# Amino acid swaps in an antibody Fv against a methionine–tRNA ligase domain

The target was the tRNA-binding domain of methionine–tRNA ligase from Haloquadratum walsbyi.

Target sequence: EFEELDLRVAEIIETEPIEDADKLARIVVDLGIEQRQLVAGIRQLHDLDDLIGETVVIVANLEKAEIFGVESNGMLLAAGADADLLTTREDADPGTSIQ

Starting Fv, with the heavy chain (HC) and light chain (LC) each numbered sequentially: VH: EVQLVESGGGLVQPGGSLRLSCAASGFTFSDYEMNWVRQAPGKGLEWVGEILPKKHGGTTHYAESVKGRFTISRDDSKNSLYLQMNSLKTEDTAVYYCARNGPRESYTAYKYTSFDPWGQGTTVTVSS VL: DIVMTQTPLSLSVTPGQPASISCKSSQSLLHSALLRPLNWVLQKPGQSPQRLIYEISNRDSGVPDRFSGSGSGTDFTLKISRVEAEDVGVYYCMQGLDHPTFGQGTKLEIK

Predicted starting complex, target first:
């Protein structure tokens, strides 16, 4: 069951609010050998500029989607109602697999 | 039991003002985003606006149709949500519901809206 | 805004027969198996709205298993396997991805 989700460490390298949305942001993450764009619903819960450089965990094997004209290819993981972003204790390298 | 009870509806002339209240019970009100939704006679549901918990800045957002005329506020000490409606128009005639945003278990970084529960509604009629 | 379009807008069903309601969004709502911001709301005659199904397919407590939700992307369906008299009312789909929007509603009647 865990093997069905491809969980990867990533680093946030770009954030941008999506202009026509209240709650959505465009996030670009570094996975080491590639970069990925995703849409996240964290705009009201986090200061987007503060997220740049943070180590996060994404689901990397989801079907692509387009939301408000923005391609989303992945999902950030978070805990609880405050969307506390999952990370690694020692800032593991971008692209590291979670097992 | 989780309950939401709206009050303050009534008849008002165009250009007038009215303040609605929503009394909450059965949950920790200060932890939740709260919303107003309205339903014009014989019509469907229309989102009016939201207010976030104070721990998330107490930020408000509004539907374009009411922006600049309506103000949402909350008083966590009274477990109460308010809607101040100014410069009312006949098209604001509707039943107004308060609703709690309470997404179920989630482990993603996506905060989405799902309303449970809804209040019973209070009727606002704007006519000459 | 994300536009939600329901079909049909009115449905008259013989008791015991199935019913199906379609909801289409103007943009994709299904980002992944883990983000499913599509709800179904029922408003029975003379009552306030109540959530029926959340996250596309999850029934709220007390909702009979003859109700099922499905769909992905832009296309979503609510099915009632055997309609009963208590099922009359107006069914709305609702997306919660950003600020919420609702379908026009589908009125279900017993004939």
């Amino acid at each position: 069951e865990f093997e069905e989700l491809d969980l990867r460490v990533a680093e946030i390298i770009e954030t941008e609010p999506i202009e026509d949305a209240d709650k959505l942001a465009r996030i670009v993450v570094d996975l080491g050998i590639e970069q990925r764009q995703l849409v996240a619903g964290i705009r009201q819960l986090h200061d987007l500029d503060d997220l740049i450089g943070e180590t996060v965990v994404i689901v990397a094997n989801l079907e692509k989607a387009e939301i408000f004209g923005v391609e989303s290819n992945g999902m950030l993981l978070a805990a609880g109602a405050d969307a506390d972003l999952l990370t690694t204790r020692e800032d593991a390298d971008p692209g590291t697999s979670i097992q | 039991e989780v309950q939401l009870v709206e009050s303050g509806g009534g008849l008002v002339q165009p250009g007038g003002s009215l303040r609605l209240s929503c009394a909450a019970s059965g949950f920790t009100f200060s932890d939740y985003e709260m919303n107003w939704v309205r339903q014009a006679p014989g019509k469907g549901l229309e989102w009016v606006g939201e207010i976030l918990p104070k721990k998330h800045g107490g930020t408000t957002h509004y539907a374009e149709s009411v922006k600049g005329r309506f103000t949402i506020s909350r008083d966590d000490s009274k477990n109460s949500l308010y809607l101040q409606m100014n410069s009312l128009k006949t098209e604001d005639t509707a039943v107004y519901y308060c609703a709690r945003n309470g997404p179920r278990e989630s482990y993603t970084a996506y905060k989405y809206t799902s309303f449970d529960p809804w209040g019973q509604g209070t009727t606002v009629t704007v006519s000459s | 805004d994300i536009v939600m379009t329901q079909t049909p807008l009115s449905l008259s069903v013989t008791p015991g027969q199935p019913a199906s309601i379609s909801c289409k969004s103007s943009q994709s709502l299904l980002h992944s198996a883990l983000l499913r911001p599509l709800n179904w709301v029922l408003q029975k005659p003379g009552q306030s709205p109540q959530r029926l199904i959340y996250e596309i397919s999850n029934r709220d407590s007390g909702v009979p298993d003859r109700f099922s939700g499905s769909g992905s992307g832009t296309d979503f369906t609510l099915k009632i396997s055997r309609v009963e008299a208590e099922d009359v009312g107006v069914y709305y789909c609702m997306q919660g991805l950003d600020h919420p929007t609702f379908g026009q509603g589908t009125k279900l009647e017993i004939k």

All structures and binding changes were predicted computationally, and none was confirmed by experiment.

## 1. HC p.Ser114Asn + LC p.His99Pro

In our computational screen, HC p.Ser114Asn + LC p.His99Pro was predicted to weaken binding greatly. LC His99 in CDR-L3 had hydrogen-bonded to target Asp22, whereas HC Ser114 in CDR-H3 had no persistent target contact. The mutant could not be placed reliably on the target, so its contacts were unknown. The starting Fv remained the working design.

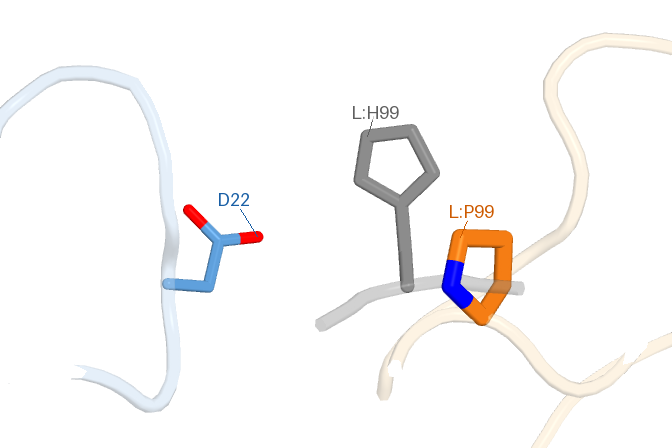
LC p.His99Pro near target Asp22, with the old side chain in gray, the new one in orange and the target in blue. Throughout, dashed lines are the polar contacts of just the one model drawn; a bond that most other predictions lack is treated as absent in the text.

## 2. LC p.His99Pro

Against the working design, LC p.His99Pro alone likely lost on binding. Again no dependable complex emerged. Proline cannot donate histidine's hydrogen bond to target Asp22, and its ring may have distorted CDR-L3. The decline was milder than in mutant 1, suggesting that HC p.Ser114Asn had added to the damage there.

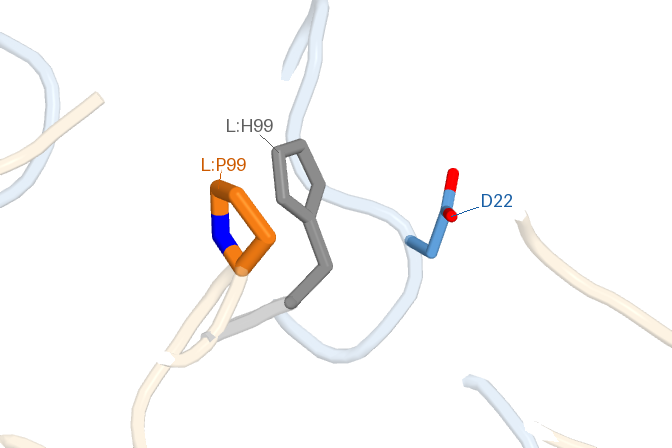
LC p.His99Pro beside target Asp22.

## 3. HC p.Thr108Val + LC p.Gln27Val

The binder received HC p.Thr108Val + LC p.Gln27Val, and the predicted outcome was essentially no change. In CDR-H3, HC Val108 lay against target Met75, as the similarly shaped threonine had. In CDR-L1, LC Val27 only grazed target Phe68, giving up glutamine's packing and its hydrogen bond to that residue's backbone. Salt bridges from HC Glu33 and HC Glu50 to target Lys23 also disappeared without evident net cost. Neither swap was kept.

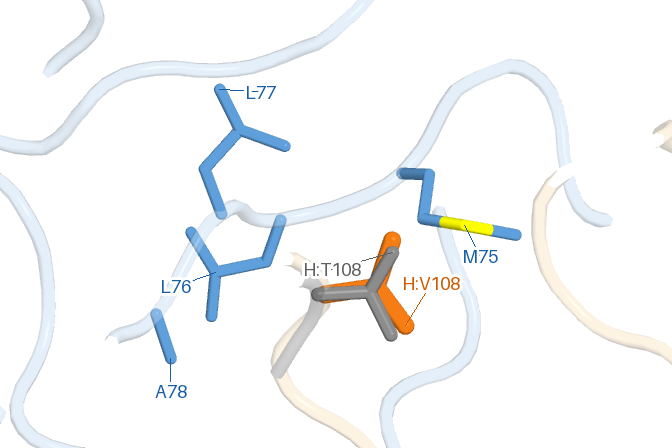
HC p.Thr108Val with target Met75, Leu76, Leu77 and Ala78.

## 4. HC p.Lys55Ala + HC p.Thr108Met

For HC p.Lys55Ala + HC p.Thr108Met, the likely result was unchanged binding. Shortening HC Lys55 in CDR-H2 removed its salt bridge with target Asp82. HC Met108 still rested on target Met75 and added a backbone hydrogen bond with target Ala78, while nearby CDR-H3 residues gained bonds to the target backbone. Gains and losses may have cancelled, and the working design stood.

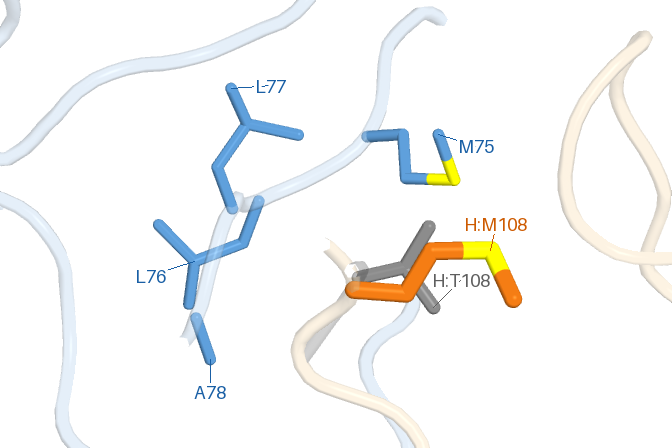
HC p.Thr108Met alongside target residues Met75 to Ala78.

## 5. HC p.His56Lys + LC p.Ser32Tyr

The HC p.His56Lys + LC p.Ser32Tyr mutant was expected to bind the target less well. HC His56 in CDR-H2 had contacted target Leu45 and hydrogen-bonded to target Asp82, and LC Ser32 in CDR-L1 had touched target Leu62. The new complex was too uncertain to interpret. Loss of the histidine ring or crowding by tyrosine could have been responsible.

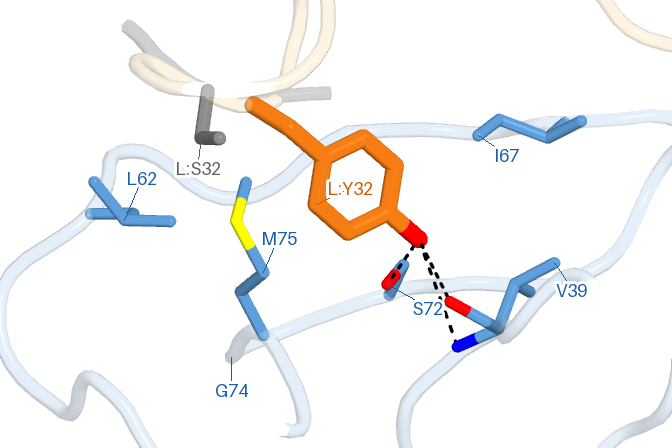
LC p.Ser32Tyr among target Val39, Leu62, Ile67, Ser72 and Met75.

## 6. LC p.His99Leu

Following LC p.His99Leu, the modelled complex was about equally stable. Leucine replaced the hydrogen bond to target Asp22 with simple packing. That bond therefore appeared dispensable, which pointed to backbone restriction as the likelier problem with proline at this position. The swap was not carried forward.

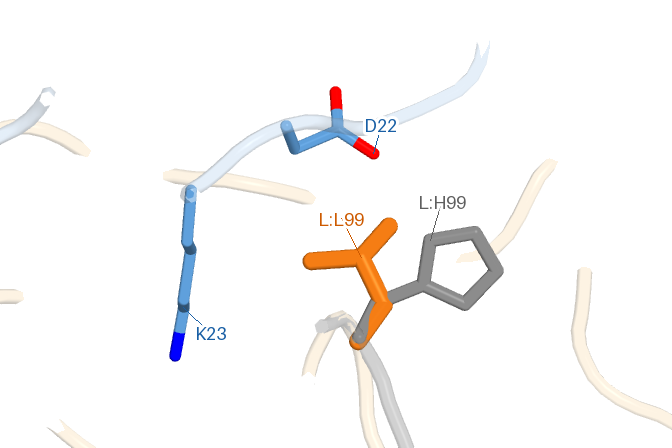
LC p.His99Leu next to target Asp22 and Lys23.

## 7. HC p.His56Asp + LC p.Gln27Ile

In the screen, HC p.His56Asp + LC p.Gln27Ile was predicted to weaken binding. The original residues had hydrogen-bonded to target Asp82 and the backbone of target Phe68, respectively, and no trustworthy arrangement was obtained for their replacements. Because valine had been tolerated at LC position 27, repulsion between HC Asp56 and target Asp82 was a plausible cause, although it was not isolated.

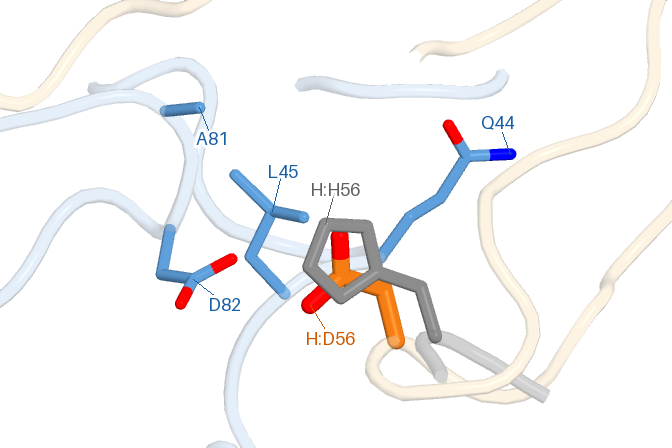
HC p.His56Asp with target Gln44, Leu45, Ala81 and Asp82.

## 8. HC p.Tyr107Val

Against the working design, HC p.Tyr107Val won on predicted binding. Both residues paired this part of CDR-H3 with target Ala78 through a backbone hydrogen bond. HC His56 lost its packing against target Asp82, as did LC Asp98 against target Phe68, so the contacts did not explain the gain. This mutant became the working design.

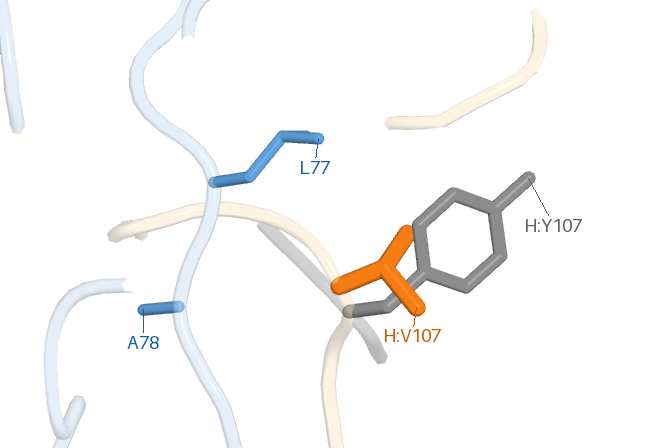
HC p.Tyr107Val beside target Leu77 and Ala78.

## 9. LC p.Ser28Lys

LC p.Ser28Lys was introduced, and the computed outcome for binding was no appreciable change. The CDR-L1 serine had only brushed target Ala65, Glu66 and Ile67, whereas lysine reached target Glu63 to form a salt bridge. Meanwhile, HC Tyr110 lost its hold on target Val39. That loss, or the cost of stripping water from the charges, may have offset the new pair. The swap was set aside.

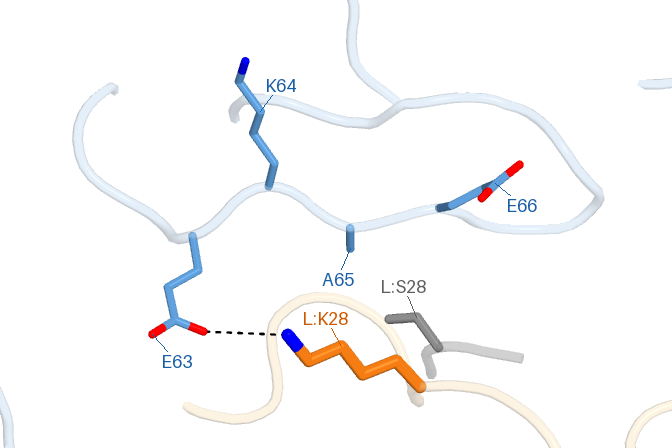
LC p.Ser28Lys near target Glu63, Lys64, Ala65 and Glu66.

## 10. HC p.Val107Tyr + HC p.Lys111Asn

For HC p.Val107Tyr + HC p.Lys111Asn, the prediction was poorer binding. In CDR-H3, HC Lys111 had made only glancing contacts, while asparagine hydrogen-bonded with target Lys23, Gly41 and Gln44 and leaned on target Leu45. However, the restored HC Tyr107 lacked the backbone bond to target Ala78, the salt bridges to target Lys23 broke, and LC Leu34 left target Met75. The added bonds apparently did not compensate, and the pair was dropped.

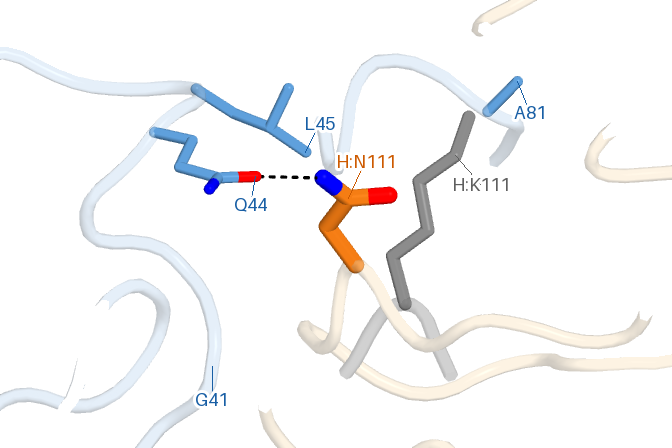
HC p.Lys111Asn with target Gly41, Gln44, Leu45 and Ala81.

## 11. HC p.Tyr110Leu + LC p.Gln27Met

The HC p.Tyr110Leu + LC p.Gln27Met mutant was expected to bind about as well as the working design. HC Tyr110 in CDR-H3 had covered target Val39, Ala40, Gly41 and Met75 and bonded to the backbone of target Val39. Leucine retained only the contact with target Ala40. LC Met27 stayed against target Phe68 without glutamine's hydrogen bond. New contacts between HC Thr59 and target Gln44 may have helped balance these losses. Neither swap was retained.

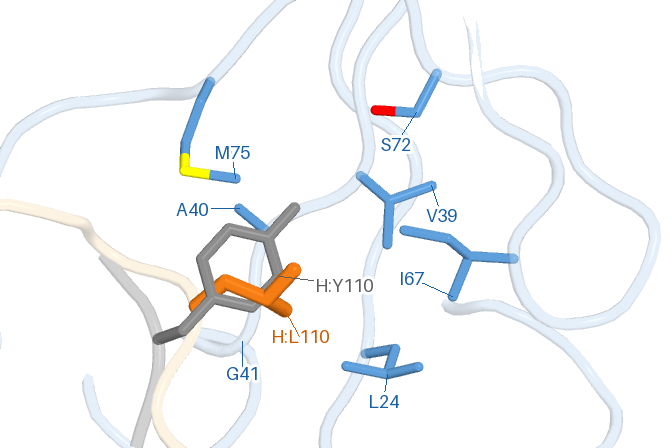
HC p.Tyr110Leu among target Leu24, Val39, Ala40, Gly41 and Met75.

## 12. LC p.Asp98Leu

Following LC p.Asp98Leu, the complex was predicted to be far less stable. LC Asp98 in CDR-L3 had hydrogen-bonded to the backbone of target Asp22 and Lys23, despite lying near the negative charge of target Asp22. Leucine has no side-chain acceptor, and the mutant gave no reliable binding geometry. The hydrogen bonds appeared to be worth more than relief from charge repulsion.

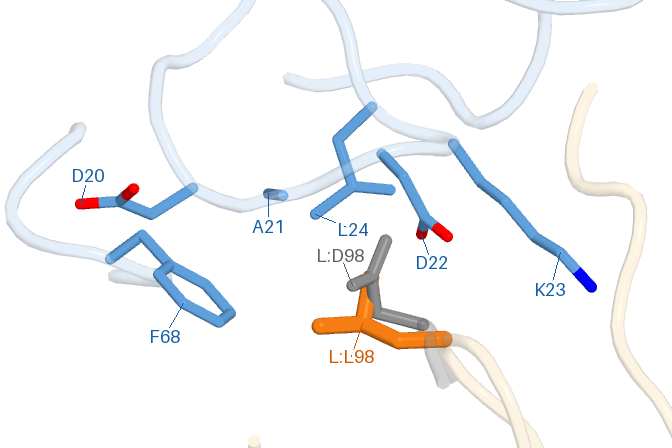
LC p.Asp98Leu with target residues Asp20 to Leu24 and Phe68.

## 13. HC p.Val107Met + LC p.Asp98Leu

Computationally, HC p.Val107Met + LC p.Asp98Leu was predicted to weaken binding. HC Met107 preserved the backbone bond to target Ala78. LC Leu98 settled against target Ala21, Leu24 and Phe68 but made none of aspartate's hydrogen bonds. The decline was smaller than with leucine alone, suggesting some compensation by methionine, although its own contacts did not show how. The working design was unchanged.

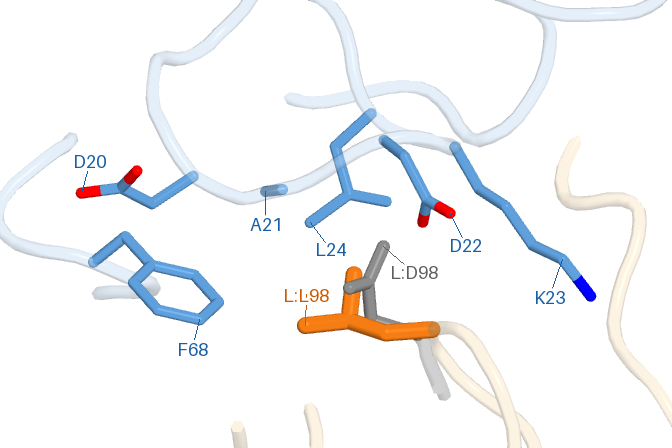
LC p.Asp98Leu near target Ala21, Asp22, Lys23, Leu24 and Phe68.

## 14. HC p.Tyr110Phe + HC p.Lys111Asn

Against the working design, HC p.Tyr110Phe + HC p.Lys111Asn came out ahead on predicted binding. Lacking the hydroxyl, HC Phe110 gave up the hydrogen bond to target Val39, but kept tyrosine's packing and extended it to target Leu24. HC Asn111 replaced lysine's faint contacts with backbone hydrogen bonds to target Lys23 and Gly41 and packing against target Leu45.

A nonpolar ring on a largely nonpolar patch, together with closer backbone pairing, may have outweighed the loss of the salt bridges to target Lys23. Neither swap was tested alone, and both entered the working design.

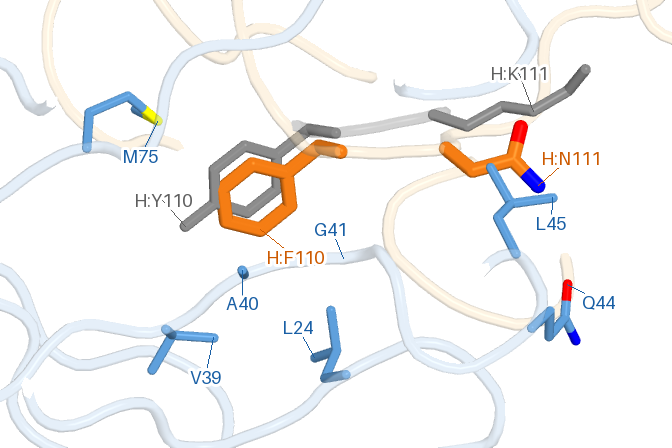
HC p.Tyr110Phe + HC p.Lys111Asn with target Leu24, Val39, Ala40, Gly41, Gln44, Leu45 and Met75.

## 15. HC p.His56Tyr + HC p.Phe110Tyr

The binder received HC p.His56Tyr + HC p.Phe110Tyr, and the predicted outcome was a decline. HC Tyr56 still touched target Leu45 and hydrogen-bonded to target Asp82, but no longer packed against the latter. HC Tyr110 shifted from target Leu24 and Val39 toward target Ile42 and Leu76, bonding to the backbone of target Leu76. HC Val107 lost its bond to target Ala78, and HC Thr108 left target Met75. The hydroxyl may have pulled CDR-H3 out of position, although the swaps' effects were not separated. Both were discarded.

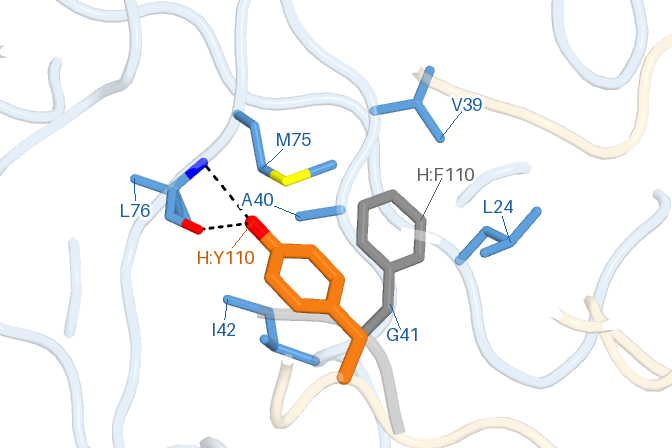
HC p.Phe110Tyr among target Leu24, Val39 to Ile42, Met75 and Leu76.

## 16. HC p.Phe110Ser

For HC p.Phe110Ser, the likely result was no change in binding. Serine exchanged the ring's broad packing for a hydrogen bond to the backbone of target Gly41. LC Leu30 gained contact with target Val39, and LC Gln27 with target Ile67, perhaps making up for the missing ring. An aromatic residue thus appeared optional here, though the working design kept phenylalanine.

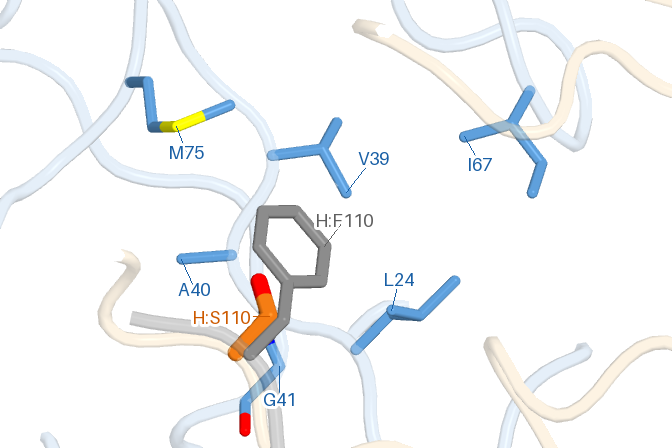
HC p.Phe110Ser with target Leu24, Val39, Ala40, Gly41, Ile67 and Met75.

## 17. LC p.Asp98Trp

The LC p.Asp98Trp mutant was expected to bind the target much more weakly. Tryptophan spread over target Asp20, Ala21, Asp22 and Phe68 but lost the hydrogen bonds to the target backbone. Its bulk may also have disturbed CDR-H3, since HC Phe110 left target Met75 and HC Asn111 lost its bond to target Lys23. The return of the salt bridges to that lysine did not rescue the mutant.

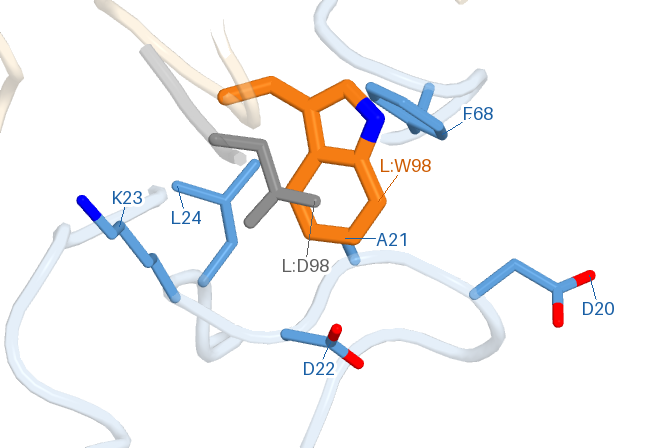
LC p.Asp98Trp beside target residues Asp20 to Leu24 and Phe68.

## 18. LC p.Asp98Tyr

Following LC p.Asp98Tyr, the modelled complex was less stable. Tyrosine lay against target Ala21, Lys23, Leu24 and Phe68, again without aspartate's bonds to the target backbone. As with leucine and tryptophan, a larger packing surface seemed a poor substitute for a compact hydrogen-bond acceptor. LC Asp98 was retained.

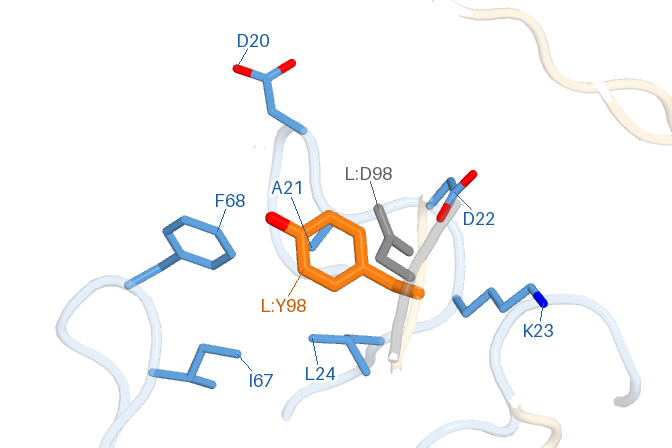
LC p.Asp98Tyr near target residues Asp20 to Leu24, Ile67 and Phe68.

## 19. HC p.Val107Tyr + HC p.Thr108Ile

In our screen, HC p.Val107Tyr + HC p.Thr108Ile was predicted to strengthen binding. HC Tyr107 kept the backbone bond to target Ala78, and HC Ile108 kept the contact with target Met75. Elsewhere, LC Leu97 replaced LC His31 against target Ile67, and HC His61 regained contact with target Asp22.

Isoleucine may have fitted the nonpolar methionine better than threonine did. However, valine and methionine at HC position 108 had appeared in neutral pairs, so hydrophobicity alone was not an established explanation. The gain belonged to the two swaps together, and both were adopted.

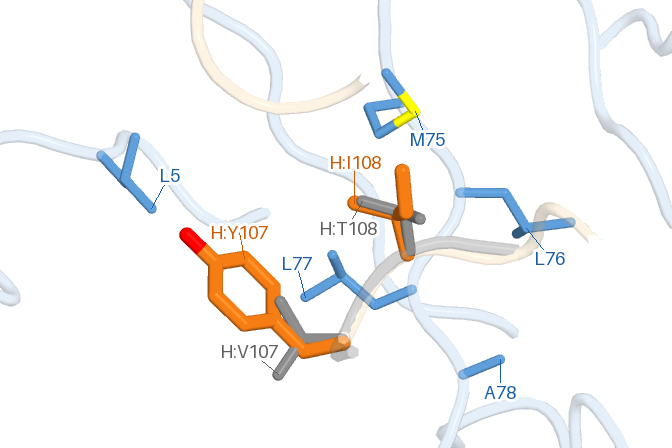
HC p.Val107Tyr + HC p.Thr108Ile with target Leu5 and Met75 to Ala78.

## Final design and target preferences

Mutant 19 was the best design overall and was predicted to bind far better than the starting Fv. With HC position 107 back to tyrosine, its net changes were HC p.Thr108Ile + HC p.Tyr110Phe + HC p.Lys111Asn, all in CDR-H3.

Final sequence: VH: EVQLVESGGGLVQPGGSLRLSCAASGFTFSDYEMNWVRQAPGKGLEWVGEILPKKHGGTTHYAESVKGRFTISRDDSKNSLYLQMNSLKTEDTAVYYCARNGPRESYIAFNYTSFDPWGQGTTVTVSS VL: DIVMTQTPLSLSVTPGQPASISCKSSQSLLHSALLRPLNWVLQKPGQSPQRLIYEISNRDSGVPDRFSGSGSGTDFTLKISRVEAEDVGVYYCMQGLDHPTFGQGTKLEIK

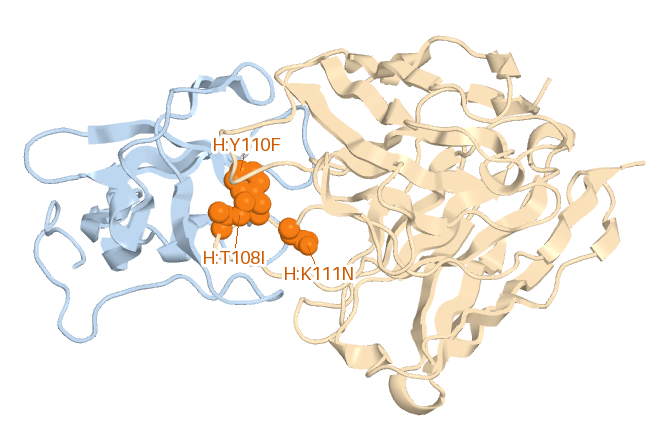
The whole final complex, with the target in pale blue, the binder in pale orange and the side chains that differ from the start as orange spheres.

The predictions favored a CDR-H3 that paired its backbone with the target's: HC position 107 with target Ala78, HC Ala109 with target Gly41 and Leu76, and HC Asn111 with target Gly41. The preferred combination placed nonpolar HC Ile108 on target Met75, and HC Phe110, beside the short polar HC Asn111, on the patch around target Leu24, Val39 and Ala40. Leucine and serine were also tolerated at HC position 110, while the choice of valine or tyrosine at HC position 107 could be judged only together with its neighbors.

Outside that loop, the clearest preference was for aspartate at LC position 98, accepting hydrogen bonds from the backbone of target Asp22 and Lys23. Histidine was favored at HC position 56, against target Leu45 and Asp82, although that evidence came only from paired swaps. LC positions 27 and 28 were more permissive.

The predictions argued against leucine or bulky aromatics at LC position 98 and proline at LC position 99. They also gave little reason to pursue salt bridges at the expense of hydrogen bonds to the target's backbone and close nonpolar packing.